User: What is the target?

Advisor: It is a cytochrome c oxidase copper chaperone from Dendrobium catenatum. The binding site spans a helical surface and the loops beside it.

User: The target sequence is: MPGTPAISQTALTTEPDSNPKPKKNICCACPETRKLRDECIIEHGESACTKWIEAHKQCLRAEGFNVL

My starting nanobody, numbered sequentially along the chain, is: QVQLQESGGGLVQAGGSLRLSCAASGTTDIILDMGWYRQAPGKEREFVAAILLGSITVYADSVKGRFTISRDNAKNTVYLQMNSLKPEDTAVYYCAVATGGSRYGDDYDYWGQGTQVTVSS

Co-folded model of the target and the binder:
Amino acid sequence: MPGTPAISQTALTTEPDSNPKPKKNICCACPETRKLRDECIIEHGESACTKWIEAHKQCLRAEGFNVL
Amino acid sequence: QVQLQESGGGLVQAGGSLRLSCAASGTTDIILDMGWYRQAPGKEREFVAAILLGSITVYADSVKGRFTISRDNAKNTVYLQMNSLKPEDTAVYYCAVATGGSRYGDDYDYWGQGTQVTVSS
Repeated sequence: MPGTPAISQTALTTEPDSNPKPKKNICCACPETRKLRDECIIEHGESACTKWIEAHKQCLRAEGFNVL
Repeated sequence: QVQLQESGGGLVQAGGSLRLSCAASGTTDIILDMGWYRQAPGKEREFVAAILLGSITVYADSVKGRFTISRDNAKNTVYLQMNSLKPEDTAVYYCAVATGGSRYGDDYDYWGQGTQVTVSS
């Protein structure tokens, strides 16, 4: 199998209406709120960081992820 | 160098259950986000579930209610409990991790080699 990754960063240029809105893996979406969440939790622990956790969730929802 | 060890795949009849595990070793970085992806033959890799730092869980619509992701931080291990399996769940399942190194890039830092799940009717 020619295993070279697809030569484009998108599988095709035409995006279907059927809605894969997010183009990034979830690890990597919302980099500003991700950084704030990470820095807070690493330094202070999860229970002290609800504000940044919630901000990141809201950003992920806006990007099209189905975050509970 | 980080190694991801996936296990728990196999052949199961429709309606059955499997539990996948992915243990990360060889890192001094904090493992921040962990996830499962799958790829069936002839299809693009698709998101299945993730458990992110802050106890944030996310599921693809096609698996919500049937699959449960969890993690054991002491073991640096993510699990995927797969219940009510269907033939369309047949795929190679990959785990992926993002670590707390200096990288805030555009992809996970490490991917597993994949484990085959085959659901027969």

How do they meet?

Advisor: Nothing here is measured in a lab; structures and outcomes alike are computed. The binder's CDR2 lies against the target's I26, I41, I53 and V67, CDR1's D33 pairs with target R37, and CDR3 reaches target N25, C27 and R34.

User: Is the predicted effect of A98R on affinity positive, negative or null?

Advisor: Positive, so it becomes the current lead. In CDR3, alanine only grazes target C27. Arginine hydrogen-bonds to that residue's backbone, rests against target R34 and forms a salt bridge with target D38. These gains seem to outweigh repulsion from the target's R34 and R37.

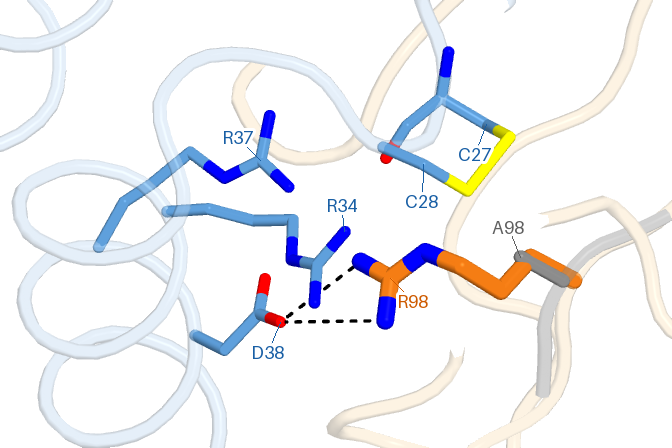
A98R beside target C27, C28, R34, R37 and D38, with the old side chain gray, the new one orange and target residues blue. Each close-up shows one of several predicted models, with close polar atoms joined by dashes; only those that persist from model to model count as bonds in the text.

User: If D106G were adopted, would it be worth keeping?

Advisor: No, predicted binding declines. This CDR3 mutation trades a salt bridge with target K24 for a backbone hydrogen bond to target R34, while binder R103 and Y104 lose hydrogen bonds. Glycine may loosen the loop.

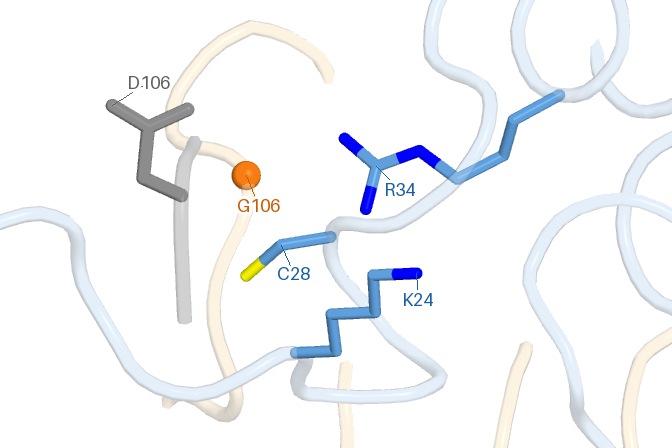
D106G with target K24, C28 and R34.

User: Would D107F be a step backward?

Advisor: Yes, modelled binding worsens sharply. The CDR3 aspartate hydrogen-bonds to target N25, whereas phenylalanine lies against target R34. Binder D33 and Y37 also lose contact with that target loop, suggesting the small polar residue helps hold it.

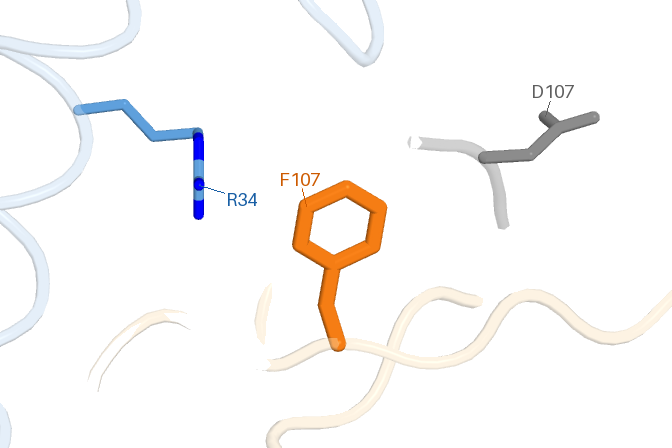
D107F with target R34, the old binder overlaid on the new pose.

User: Is V58A worth synthesizing for tighter binding?

Advisor: Likely yes. The predicted gain is large, and it joins A98R in the current lead. In CDR2, valine touches target I26 and V67, while alanine touches only V67. Binder Y59 gains a backbone hydrogen bond with target N66, and binder I56 reaches target H56, so less bulk may let CDR2 settle better.

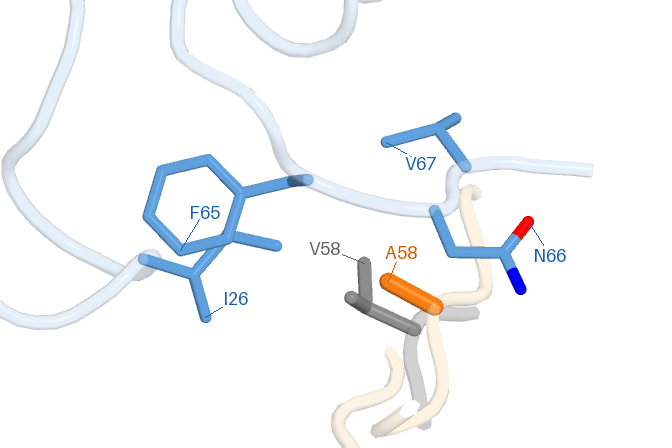
V58A with target I26, F65, N66 and V67.

User: Is the effect of Y59K positive, negative or null?

Advisor: Null, as predicted, so the lead stands. Lysine gives up tyrosine's contact with target L68 but keeps the backbone bond to target N66. The ring appears dispensable at this CDR2 position.

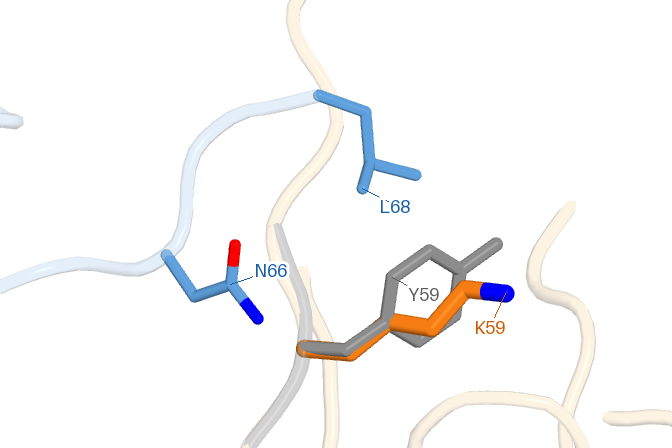
Y59K with target N66 and L68.

User: Would S55M be worth keeping?

Advisor: Not especially; computed binding barely changes. The CDR2 serine hydrogen-bonds to target E46, which methionine only brushes. That bond apparently contributes little.

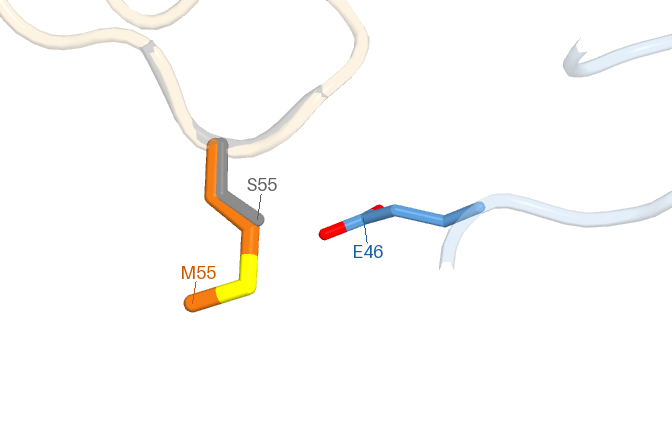
S55M with target E46.

User: Would G54R set the binder back?

Advisor: Yes, predicted binding is far worse. This CDR2 glycine sits in light contact with target I41, E46 and I53. Arginine adds a salt bridge to E46, but binder L53 loses its backbone bond to target R37 and its contact with target D38. The added bulk probably displaces the loop.

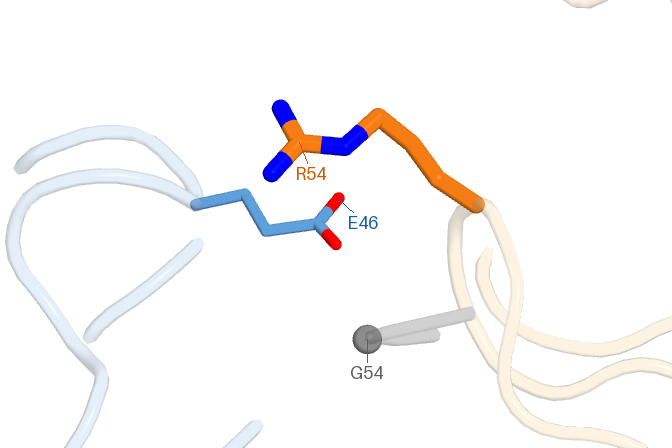
G54R with target E46, the old binder overlaid on the new pose.

User: Is the A58E candidate worth making?

Advisor: No, it is expected to bind worse. Alanine touches target V67, whereas glutamate reaches target I26, F65 and N66, bonding to N66's backbone. Binder Y59 and K64 both lose their hydrogen bonds to N66. As with valine, a larger side chain seems to get in the way.

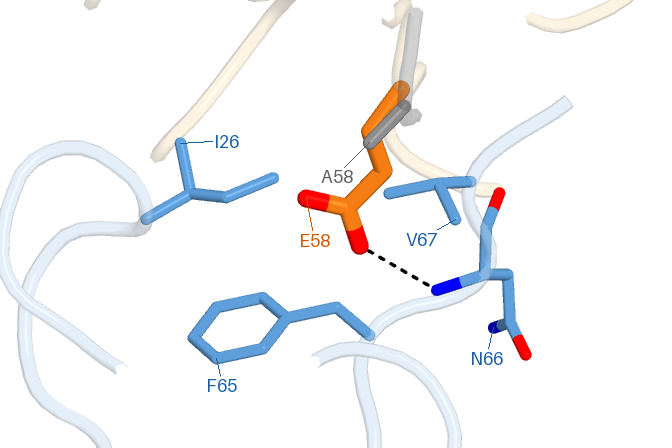
A58E with target I26, F65, N66 and V67.

User: Is L53V positive, negative or null for affinity?

Advisor: Negative in the prediction. Like leucine, valine keeps the backbone bond to target R37 and rests on R37 and target I41, but it no longer reaches target D38. Binder R98 also slips off target R34. Valine looks too short for this CDR2 site.

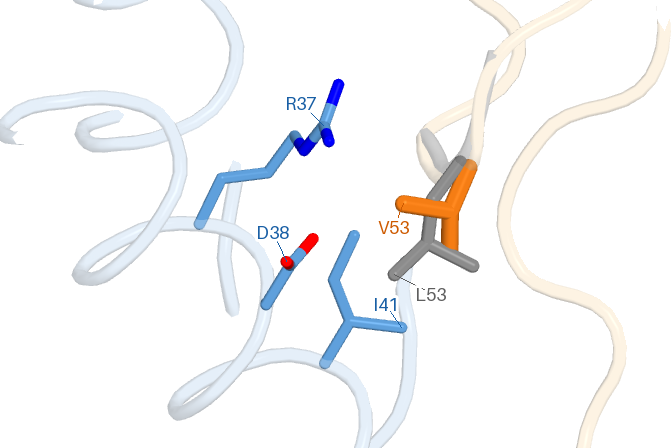
L53V with target R37, D38 and I41.

User: If T57P were adopted, would it be worth keeping?

Advisor: No, modelled binding falls steeply. Proline retains threonine's backbone bond with target L68 and adds contact there. However, binder L52 leaves target I26, and binder L53 loses its bond to target R37. The rigid ring may distort CDR2.

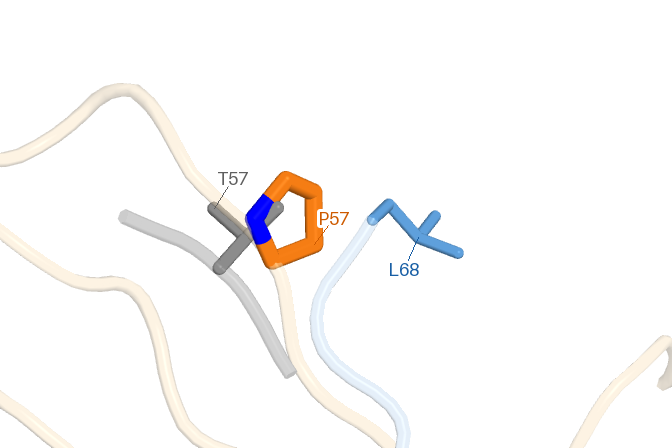
T57P with target L68.

User: Would G54A be a step backward?

Advisor: Yes, a large one by prediction. Alanine presses on target E46 and I53, which glycine only skims, and the hydrogen bonds from binder L53 and S55 disappear. Together with the arginine result, this suggests the position needs glycine's small size or backbone freedom.

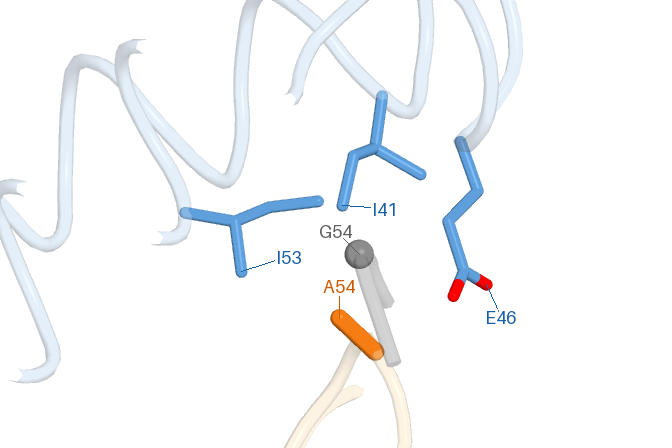
G54A with target I41, E46 and I53.

User: Is D106V worth synthesizing?

Advisor: Probably not; predicted binding looks unchanged. Valine loses the salt bridge to target K24 and just grazes target C28. The bridge therefore seems optional, and glycine's penalty more likely comes from its effect on the loop.

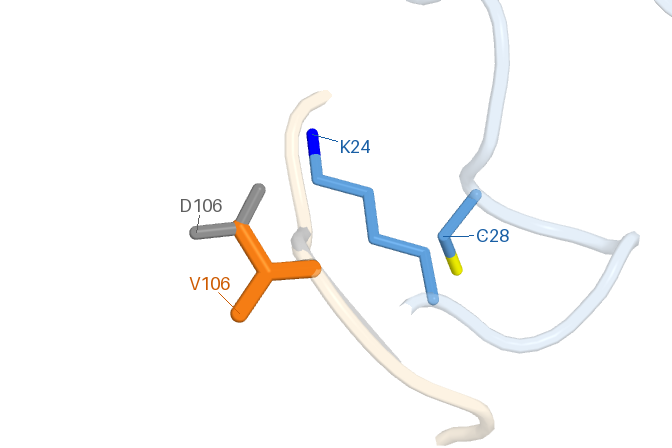
D106V with target K24 and C28.

User: Is the effect of L53Y positive, negative or null?

Advisor: Strongly negative, as computed. Tyrosine keeps the backbone bond to target R37 and the contact with target I41, but shifts from target R37 and D38 toward E46. Binder S55 and Y59 lose hydrogen bonds. With valine apparently too short and tyrosine too bulky, leucine fits best of the three.

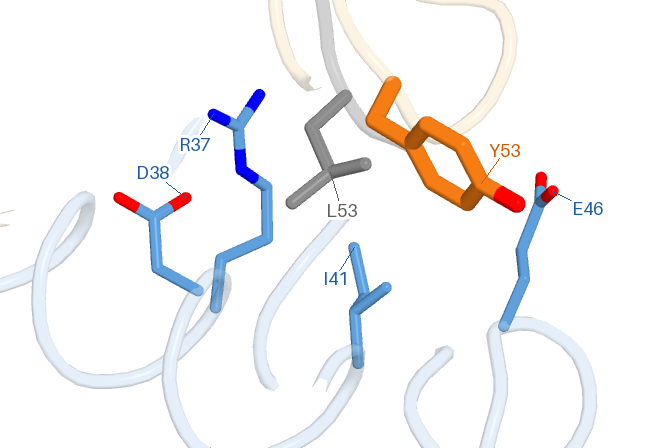
L53Y with target R37, D38, I41 and E46.

User: Would R103E be worth adopting?

Advisor: Not especially; expected binding hardly moves. The CDR3 arginine makes a backbone bond to target R34, while glutamate has no stable contact. Binder Y59 and K64 also lose their bonds to target N66, and the contacts don't explain why this costs so little.

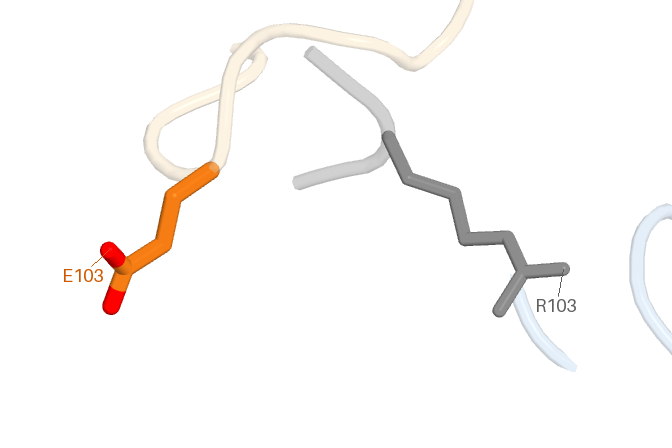
R103E, with the old binder overlaid on the new pose.

User: Would R98A be a step backward?

Advisor: Yes, predicted binding worsens. Restoring alanine removes the salt bridge with target D38 and the contact with target R34, leaving a faint touch on target C27. Arginine thus appears to help with V58A present too.

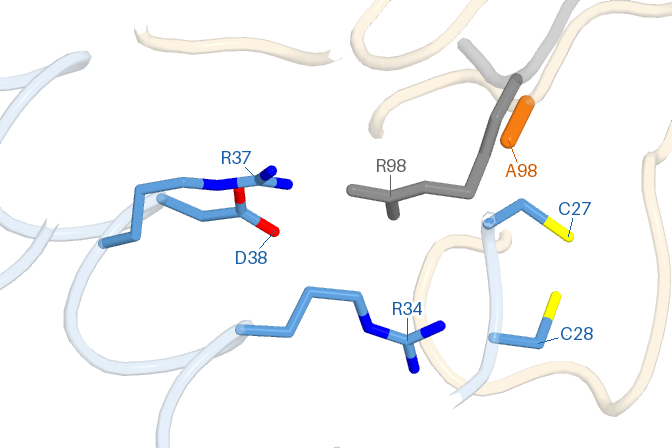
R98A with target C27, C28, R34, R37 and D38.

User: Is R103K worth making for tighter binding?

Advisor: Probably not; modelled binding stays about the same. Lysine preserves arginine's backbone bond to target R34. Since glutamate is tolerated too, charge seems unimportant here.

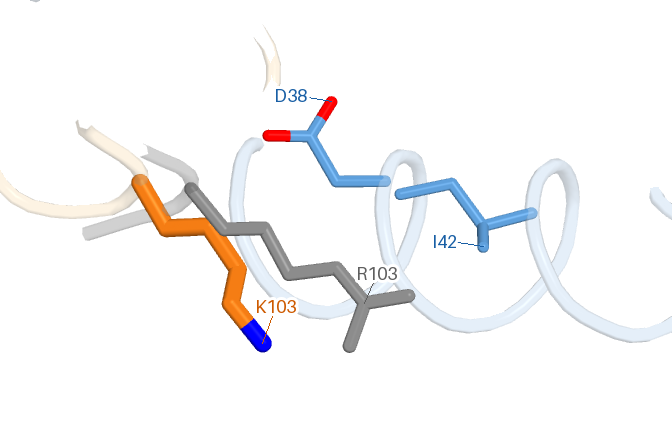
R103K with target D38 and I42.

User: Which design comes out best?

Advisor: V58A+A98R, which has a confidently modelled interface and is predicted to bind far better than the start. Its sequence is: QVQLQESGGGLVQAGGSLRLSCAASGTTDIILDMGWYRQAPGKEREFVAAILLGSITAYADSVKGRFTISRDNAKNTVYLQMNSLKPEDTAVYYCAVRTGGSRYGDDYDYWGQGTQVTVSS

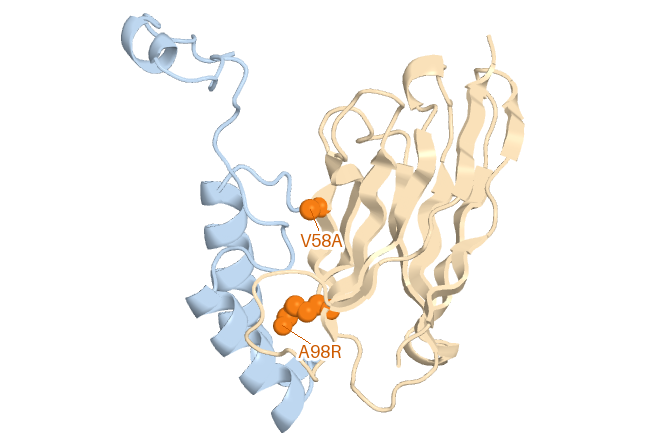
The final complex, with the target pale blue, the binder pale orange and the V58A+A98R side chains as orange spheres.

User: What does this target want from a binder?

Advisor: The predictions favor a closely fitting CDR2: leucine at 53 against target R37, D38 and I41, glycine at 54, threonine over proline at 57, and a small alanine at 58 beside target V67. In CDR3 they favor arginine at 98, reaching target D38, and aspartate at 107, bonding to target N25.

Binder positions 55, 59 and 103 tolerate the substitutions tried, and 106 accepts valine. The predictions argue against a side chain at 54, bulk at 58, valine or tyrosine at 53, glycine at 106 and phenylalanine at 107. A new contact is often a poor trade when it unseats the neighboring ones.